# Mutating a minibinder against PurS

The target was PurS from Synechococcales, a subunit of the purine biosynthesis enzyme phosphoribosylformylglycinamidine synthase. The site combined two largely hydrophobic loops with neighboring helix and strand residues, some of them charged.

Target sequence: MPRYQARVLVHLRPSVLDPAGEATRSAASRLGVQGIERLRIGKAVELELEASDEADARQQVELLSDRLLANPVIENWTLELKLS

Starting 94-residue minibinder: MSEKEIKEKLKEYVELFEKNEGSSIETLKYYSKKAIKLAIEYIELKGSKDEKVQNIYKYLKLLAEYIKTDPTKYQVEDMNEYAVAYAKYLGILQ

Co-folded model of the target and the binder:
């Protein structure tokens, strides 16, 4: 079976206040980096899987992202998928 | 419950969560739910009209409803991290 590499980026929805991002922006300002207008922190989930084709791999990783990796209330995700 | 009592109780539940990472998902859900509910109560007690505080209030209430579903342990841990970060932003935690 072909092997795929997937990267799932999980971020807070744009409308959700990101407290870690706000704290990091404040710390950056104290270090002298004061021009940051917006700072958002997310998570990267990387995995490898065997699947029959790209459509199959995508469907499995999308299911994982929707059901396990993201909190659907406040987070979105994006997927980058490539053949290993 | 007074402001002081809310802060003390929220700190206790956050510490219980952190010390019990190996516990059952039901135990972790309980601690996280209690912390979230206390953060909501704090905002209600203070009565702030600030837009950022109202944003946090909206999403804390949605998180409180989400924990009633069947989240995974990873999702509970992720949610607890947000609850702790919001509590620090609000001045409930150090």

The binder used helices 3 and 4 to cover the target's S15–P19 and R67–E75 stretches, along with L12 and K43. All structures and outcomes here were computed rather than measured, so read every effect on binding as a prediction. Each mutant was made from the best design so far, the incumbent, and compared with it.

## 1. N55I/E81A

Bearing N55I/E81A, the binder was predicted to bind less strongly. Its N55 had hydrogen-bonded to the backbone of target S15 and L17, while its E81 had formed a salt bridge with target K43. Neither new side chain could supply those polar interactions, which may explain why the mutant had no reliable placement on the target.

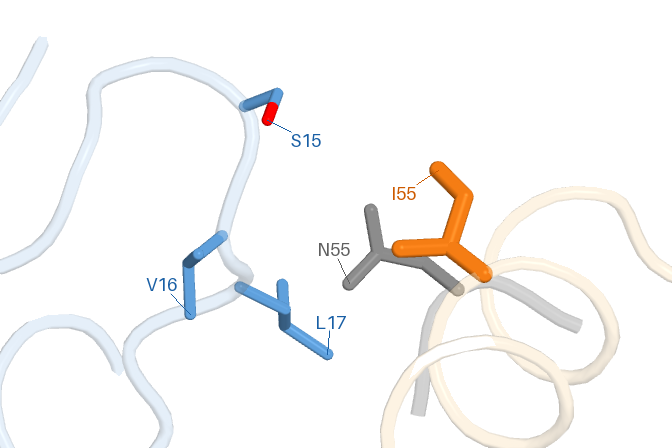
N55I beside target S15, V16 and L17, with the old side chain gray, the new one orange and target residues blue. Only one of the repeated predictions is pictured each time, with dashes for its possible hydrogen bonds; only those that persist from model to model count as bonds in the text.

## 2. L63F/A85P

Relative to the incumbent, L63F/A85P seemed to strongly disfavor complex formation in the model. Binder L63 had rested against target I74, and binder A85 against target P19. No convincing complex emerged. Proline probably disturbed helix 4, although the larger phenylalanine could also have crowded the interface.

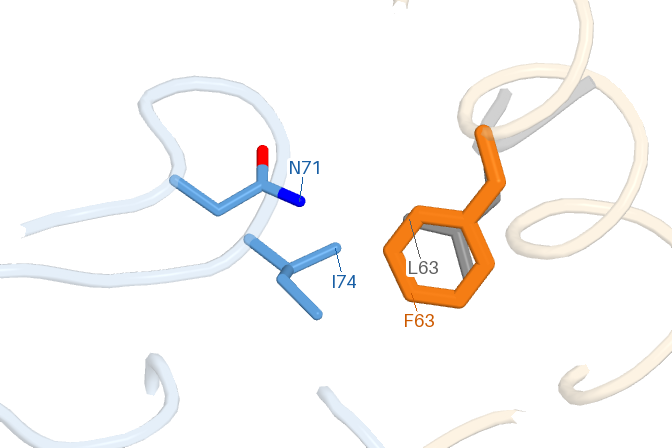
L63F near target N71 and I74.

## 3. Y59N/Y82R

For Y59N/Y82R, the model expected binding to fall sharply. Both tyrosines had combined packing with hydrogen bonding: Y59 touched target V16 and I74 and bonded to S15, while Y82 touched target L12, I74 and E75 and bonded to E75. The mutant's position was uncertain, plausibly because a small amide and a charged side chain covered this hydrophobic patch poorly.

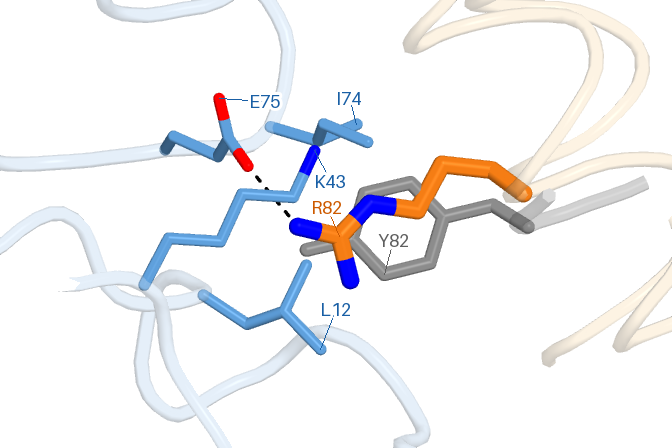
Y82R among target L12, K43, I74 and E75.

## 4. K52I/D78L

K52I/D78L likely disfavored complex formation, by a large predicted margin. Binder K52 had leaned on target L17, and binder D78 had paired with target K43 while sitting near the like-charged E75. Leucine may have left those target charges without a polar partner, but no dependable structure was available to check this. The starting design remained the incumbent.

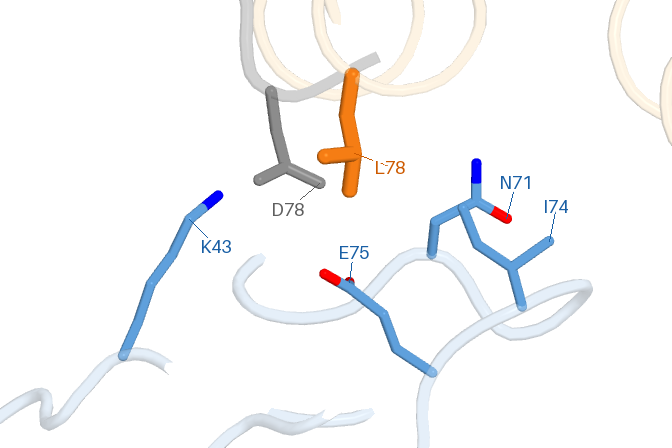
D78L near target K43, N71, I74 and E75.

## 5. L62E/Y74F

Given L62E/Y74F, the binder was predicted to bind better. On helix 4, Y74 had contacted target L69, whereas F74 reached both L68 and L69. On helix 3, L62 had packed against target V73, which E62 only grazed. Binder Y59 also gained packing against target S15.

Dropping the hydroxyl plausibly suited the ring to the leucine patch, although neither mutation was tested alone. Both were carried forward.

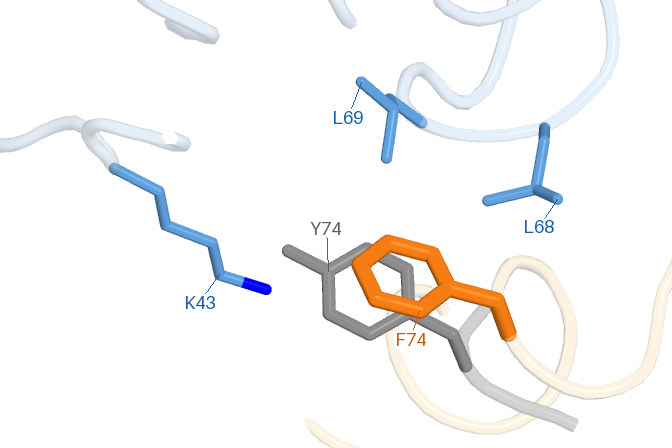
Y74F beside target K43, L68 and L69.

## 6. L10V/D78N

With L10V/D78N, the binder had weaker predicted binding. N78 exchanged the salt bridge to target K43 for a hydrogen bond to target N71. Binder E81 also lost its bridge to K43, and binder I56 lost contact with target L17, although binder Q75 gained a bond to the target's D66 backbone.

Position 10, in helix 1, made no persistent target contact with either side chain, but valine could have altered the binder's own packing. The decline therefore could not be assigned to D78N alone.

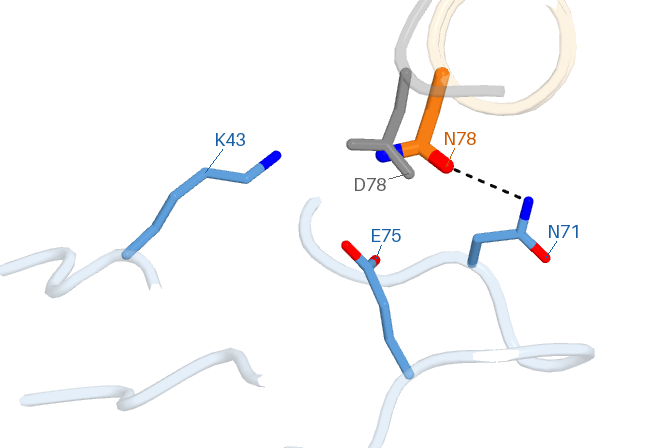
D78N near target K43, N71 and E75.

## 7. E81T/A85M

Compared with the incumbent, E81T/A85M appeared to make the modeled complex less favorable. Threonine gave up the salt bridge to target K43 and found no lasting replacement, while methionine simply kept alanine's partner, target P19. Packing of binder N55 on target L17 and of binder Y89 on target E22 also disappeared. The added bulk apparently did not repay these losses.

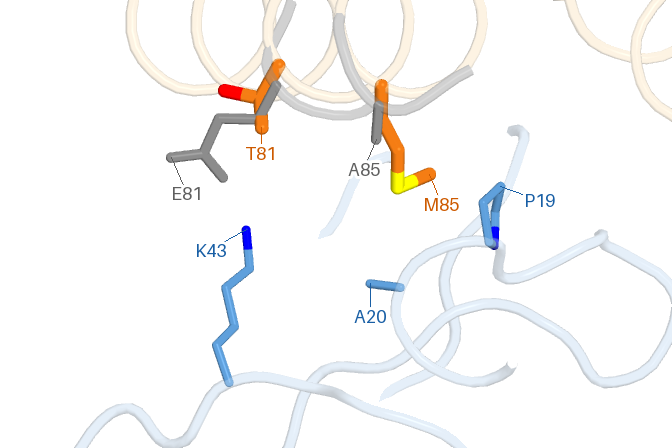
E81T and A85M with target P19, A20 and K43.

## 8. V76L

V76L likely hindered complex formation, according to the model. Neither valine nor leucine at this helix 4 position consistently touched the target, yet binder Y59 lost its packing against target S15. An indirect shift of the helices was possible, but the contacts did not establish a cause.

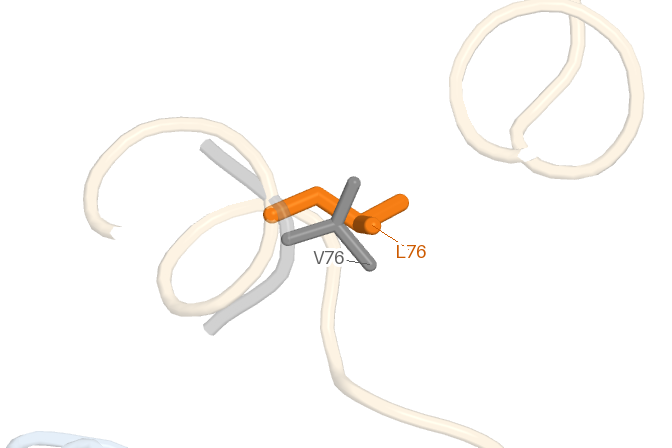
V76L, with no target residue close enough to be drawn.

## 9. Y66P/Y82G

For Y66P/Y82G, binding was expected to drop steeply, and no trustworthy arrangement was found. Binder Y66 had covered target P72 and V73, and binder Y82 had covered target L12, I74 and E75. The mutations removed both rings and put poor helix formers into both binding helices, so packing and fold may have suffered together.

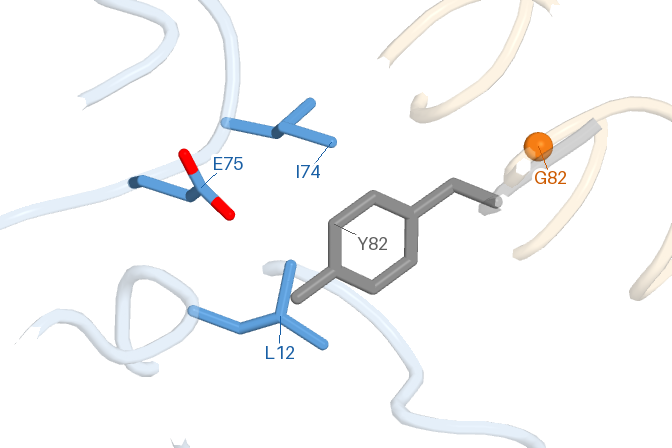
Y82G laid onto the earlier design's pose, near target L12, I74 and E75.

## 10. Y66L

Given only Y66L, the binder was predicted to bind far worse and could not be placed with confidence. Leucine is hydrophobic and comfortable in helices, so this single mutation suggested that target P72 and V73 needed something more specific from tyrosine. Its broad aromatic face was a reasonable candidate, since such rings often pack well against proline.

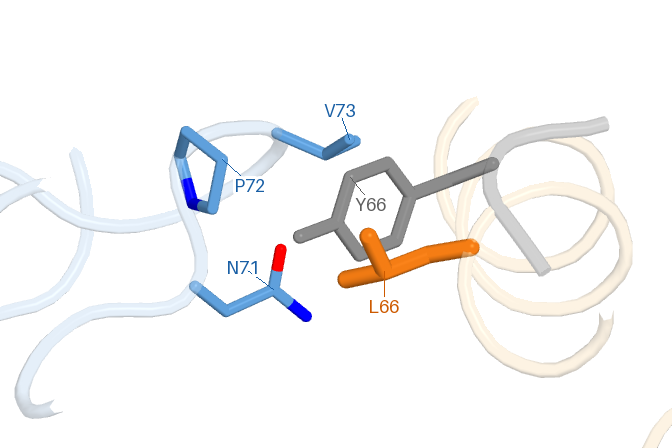
Y66L beside target N71, P72 and V73.

## 11. E62F/F74H

Carrying E62F/F74H, the binder bound much less strongly in the prediction, with no well-defined complex. E62 had only brushed target V73, while F74 had lain against target L68 and L69. The more polar histidine may have matched those leucines poorly, or phenylalanine may have been too bulky at position 62.

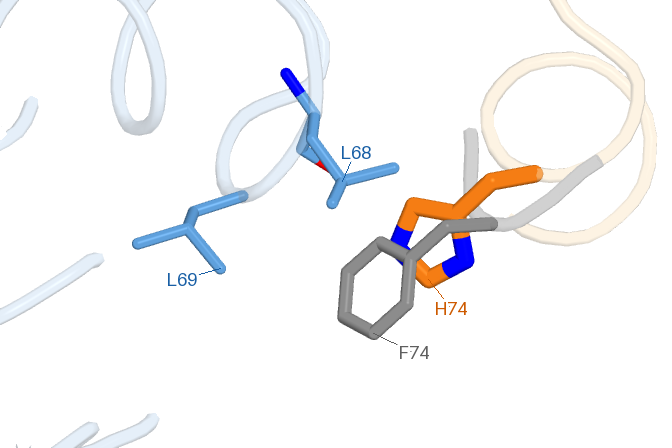
F74H beside target L68 and L69.

## 12. Y86W

Relative to the incumbent, Y86W seemed to favor complex formation in the model. Tyrosine at this helix 4 position had packed against target L17 and P19 and hydrogen-bonded to the L17 backbone. Tryptophan kept that bond and packed against V16 and P19.

The indole probably fitted the loop better while still offering a hydrogen bond donor. The gain came despite lost packing by binder N55 and Y89, on target L17 and E22 respectively, and loss of the bond from binder Y82 to target E75. Y86W joined the incumbent.

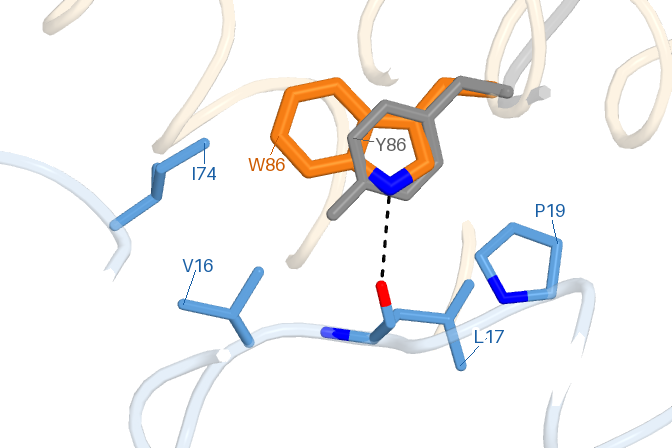
Y86W among target V16, L17, P19 and I74.

## 13. D78N/Y82L

For D78N/Y82L, the model expected binding to rise. In place of aspartate's salt bridge, N78 hydrogen-bonded to target K43 and the L69 backbone, and it packed against E75 without charge repulsion. L82 preserved tyrosine's contacts with target L12 and I74. Binder L63 gained contact with I74 as binder Y59 lost it, and the backbone of binder Q75 gained a bond to target N71.

D78N had fared differently in mutant 6, where it accompanied L10V, lacked W86 and L82, and bonded to N71 instead. Its value may therefore have depended on its surroundings, or Y82L may have supplied the gain. Both mutations were kept.

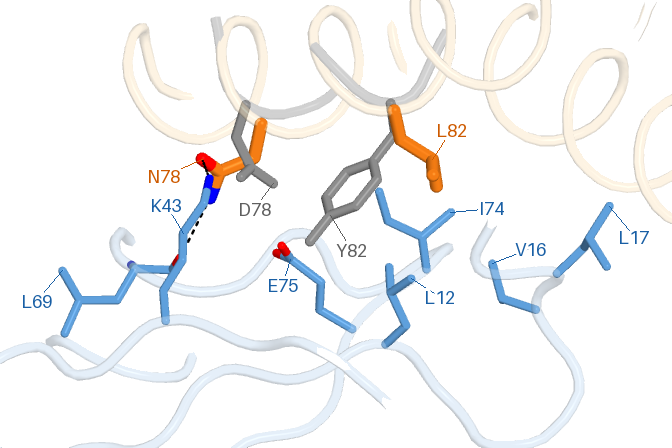
D78N and Y82L with target residues including L12, K43, L69, I74 and E75.

## 14. M79H/Y89M

M79H/Y89M likely disfavored complex formation, with a large computed loss and no credible binding geometry. Binder M79 had only skimmed target N71 and I74, while binder Y89 had rested on target L17 and P19. Losing that ring could have mattered, as could placing a polar histidine near the interface.

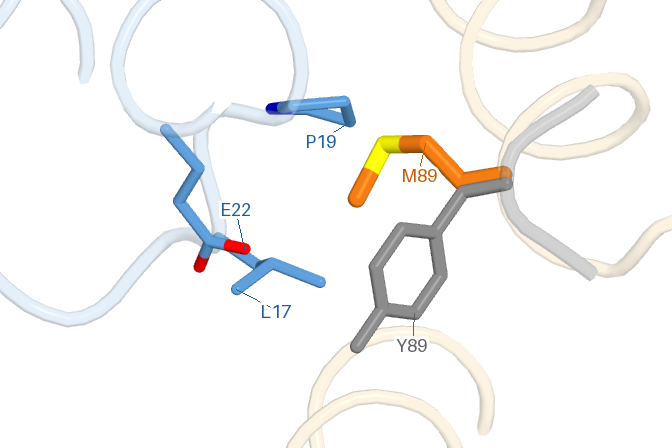
Y89M laid onto the earlier design's pose, near target L17, P19 and E22.

## 15. Q75R

Once given Q75R, the binder was expected to bind worse. Glutamine had packed against target L68, A70 and N71, bonding to the A70 backbone and, through its own backbone, to N71. Arginine bonded to the backbone of target D66, R67 and A70 and packed against R67 and L68.

Those new bonds came at a price: the N71 interactions vanished, binder N78 lost its bond to target L69, and binder I56 left target L17. The longer side chain may have shifted the surrounding fit.

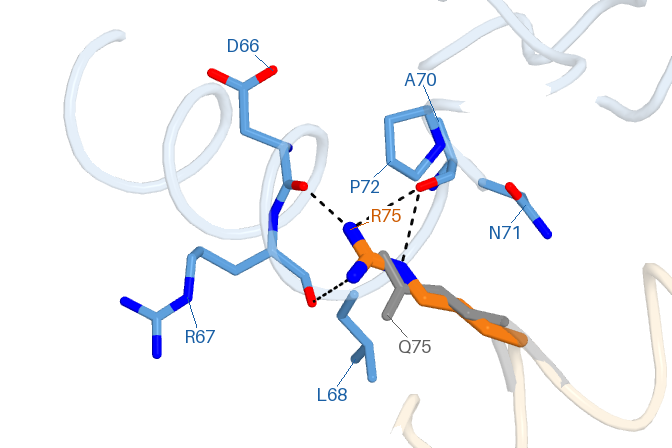
Q75R near target D66, R67, L68, A70, N71 and P72.

## 16. Y66I/Y89P

Bearing Y66I/Y89P, the binder was predicted to bind far less strongly, and its placement was unresolved. Y66 had covered target N71, P72 and V73, and Y89 had covered target L17 and P19. The result fitted the aromatic preference suggested by Y66L, although proline in helix 4 could also have contributed.

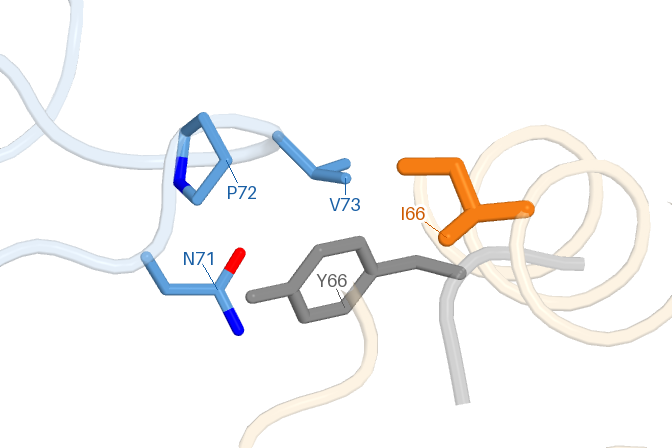
Y66I laid onto the earlier design's pose, beside target N71, P72 and V73.

## The resulting design and what PurS favored

The best design was mutant 13, carrying L62E/Y74F/D78N/Y82L/Y86W. Its predicted binding was far better than the start's, and its interface was modeled with confidence.

Final sequence: MSEKEIKEKLKEYVELFEKNEGSSIETLKYYSKKAIKLAIEYIELKGSKDEKVQNIYKYLKELAEYIKTDPTKFQVENMNELAVAWAKYLGILQ

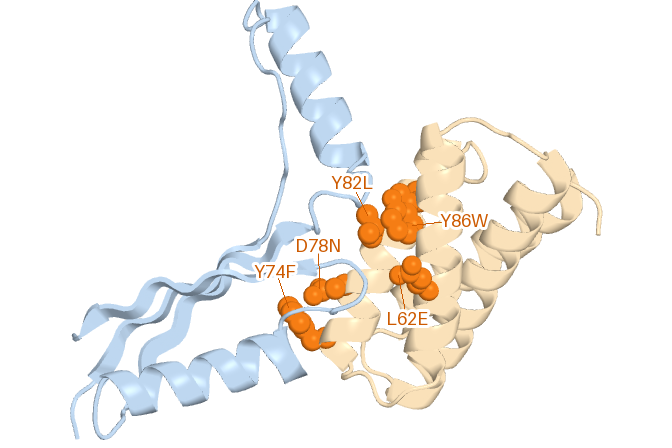
The final complex, with the target pale blue, the binder pale orange and side chains that differ from the start shown as orange spheres.

The predictions favored aromatic cover for the target's hydrophobic patches: binder Y66 over P72 and V73, F74 on L68 and L69, and Y59, W86 and Y89 along S15–P19. Single mutations gave the clearest support for tyrosine at 66 and tryptophan at 86. At binder position 82, leucine sufficed against target L12 and I74, at least alongside N78.

Around that packing, the favored design used binder N55 and Q75 to bond to the target backbone, E81 to pair with target K43, and a neutral, polar N78 beside target K43 and E75. The predictions argued against aliphatic replacements at 66, arginine at 75 and leucine at 76. With less certainty, because those mutations came in pairs, they also discouraged proline or glycine in the binding helices and removing the polar partners of target K43.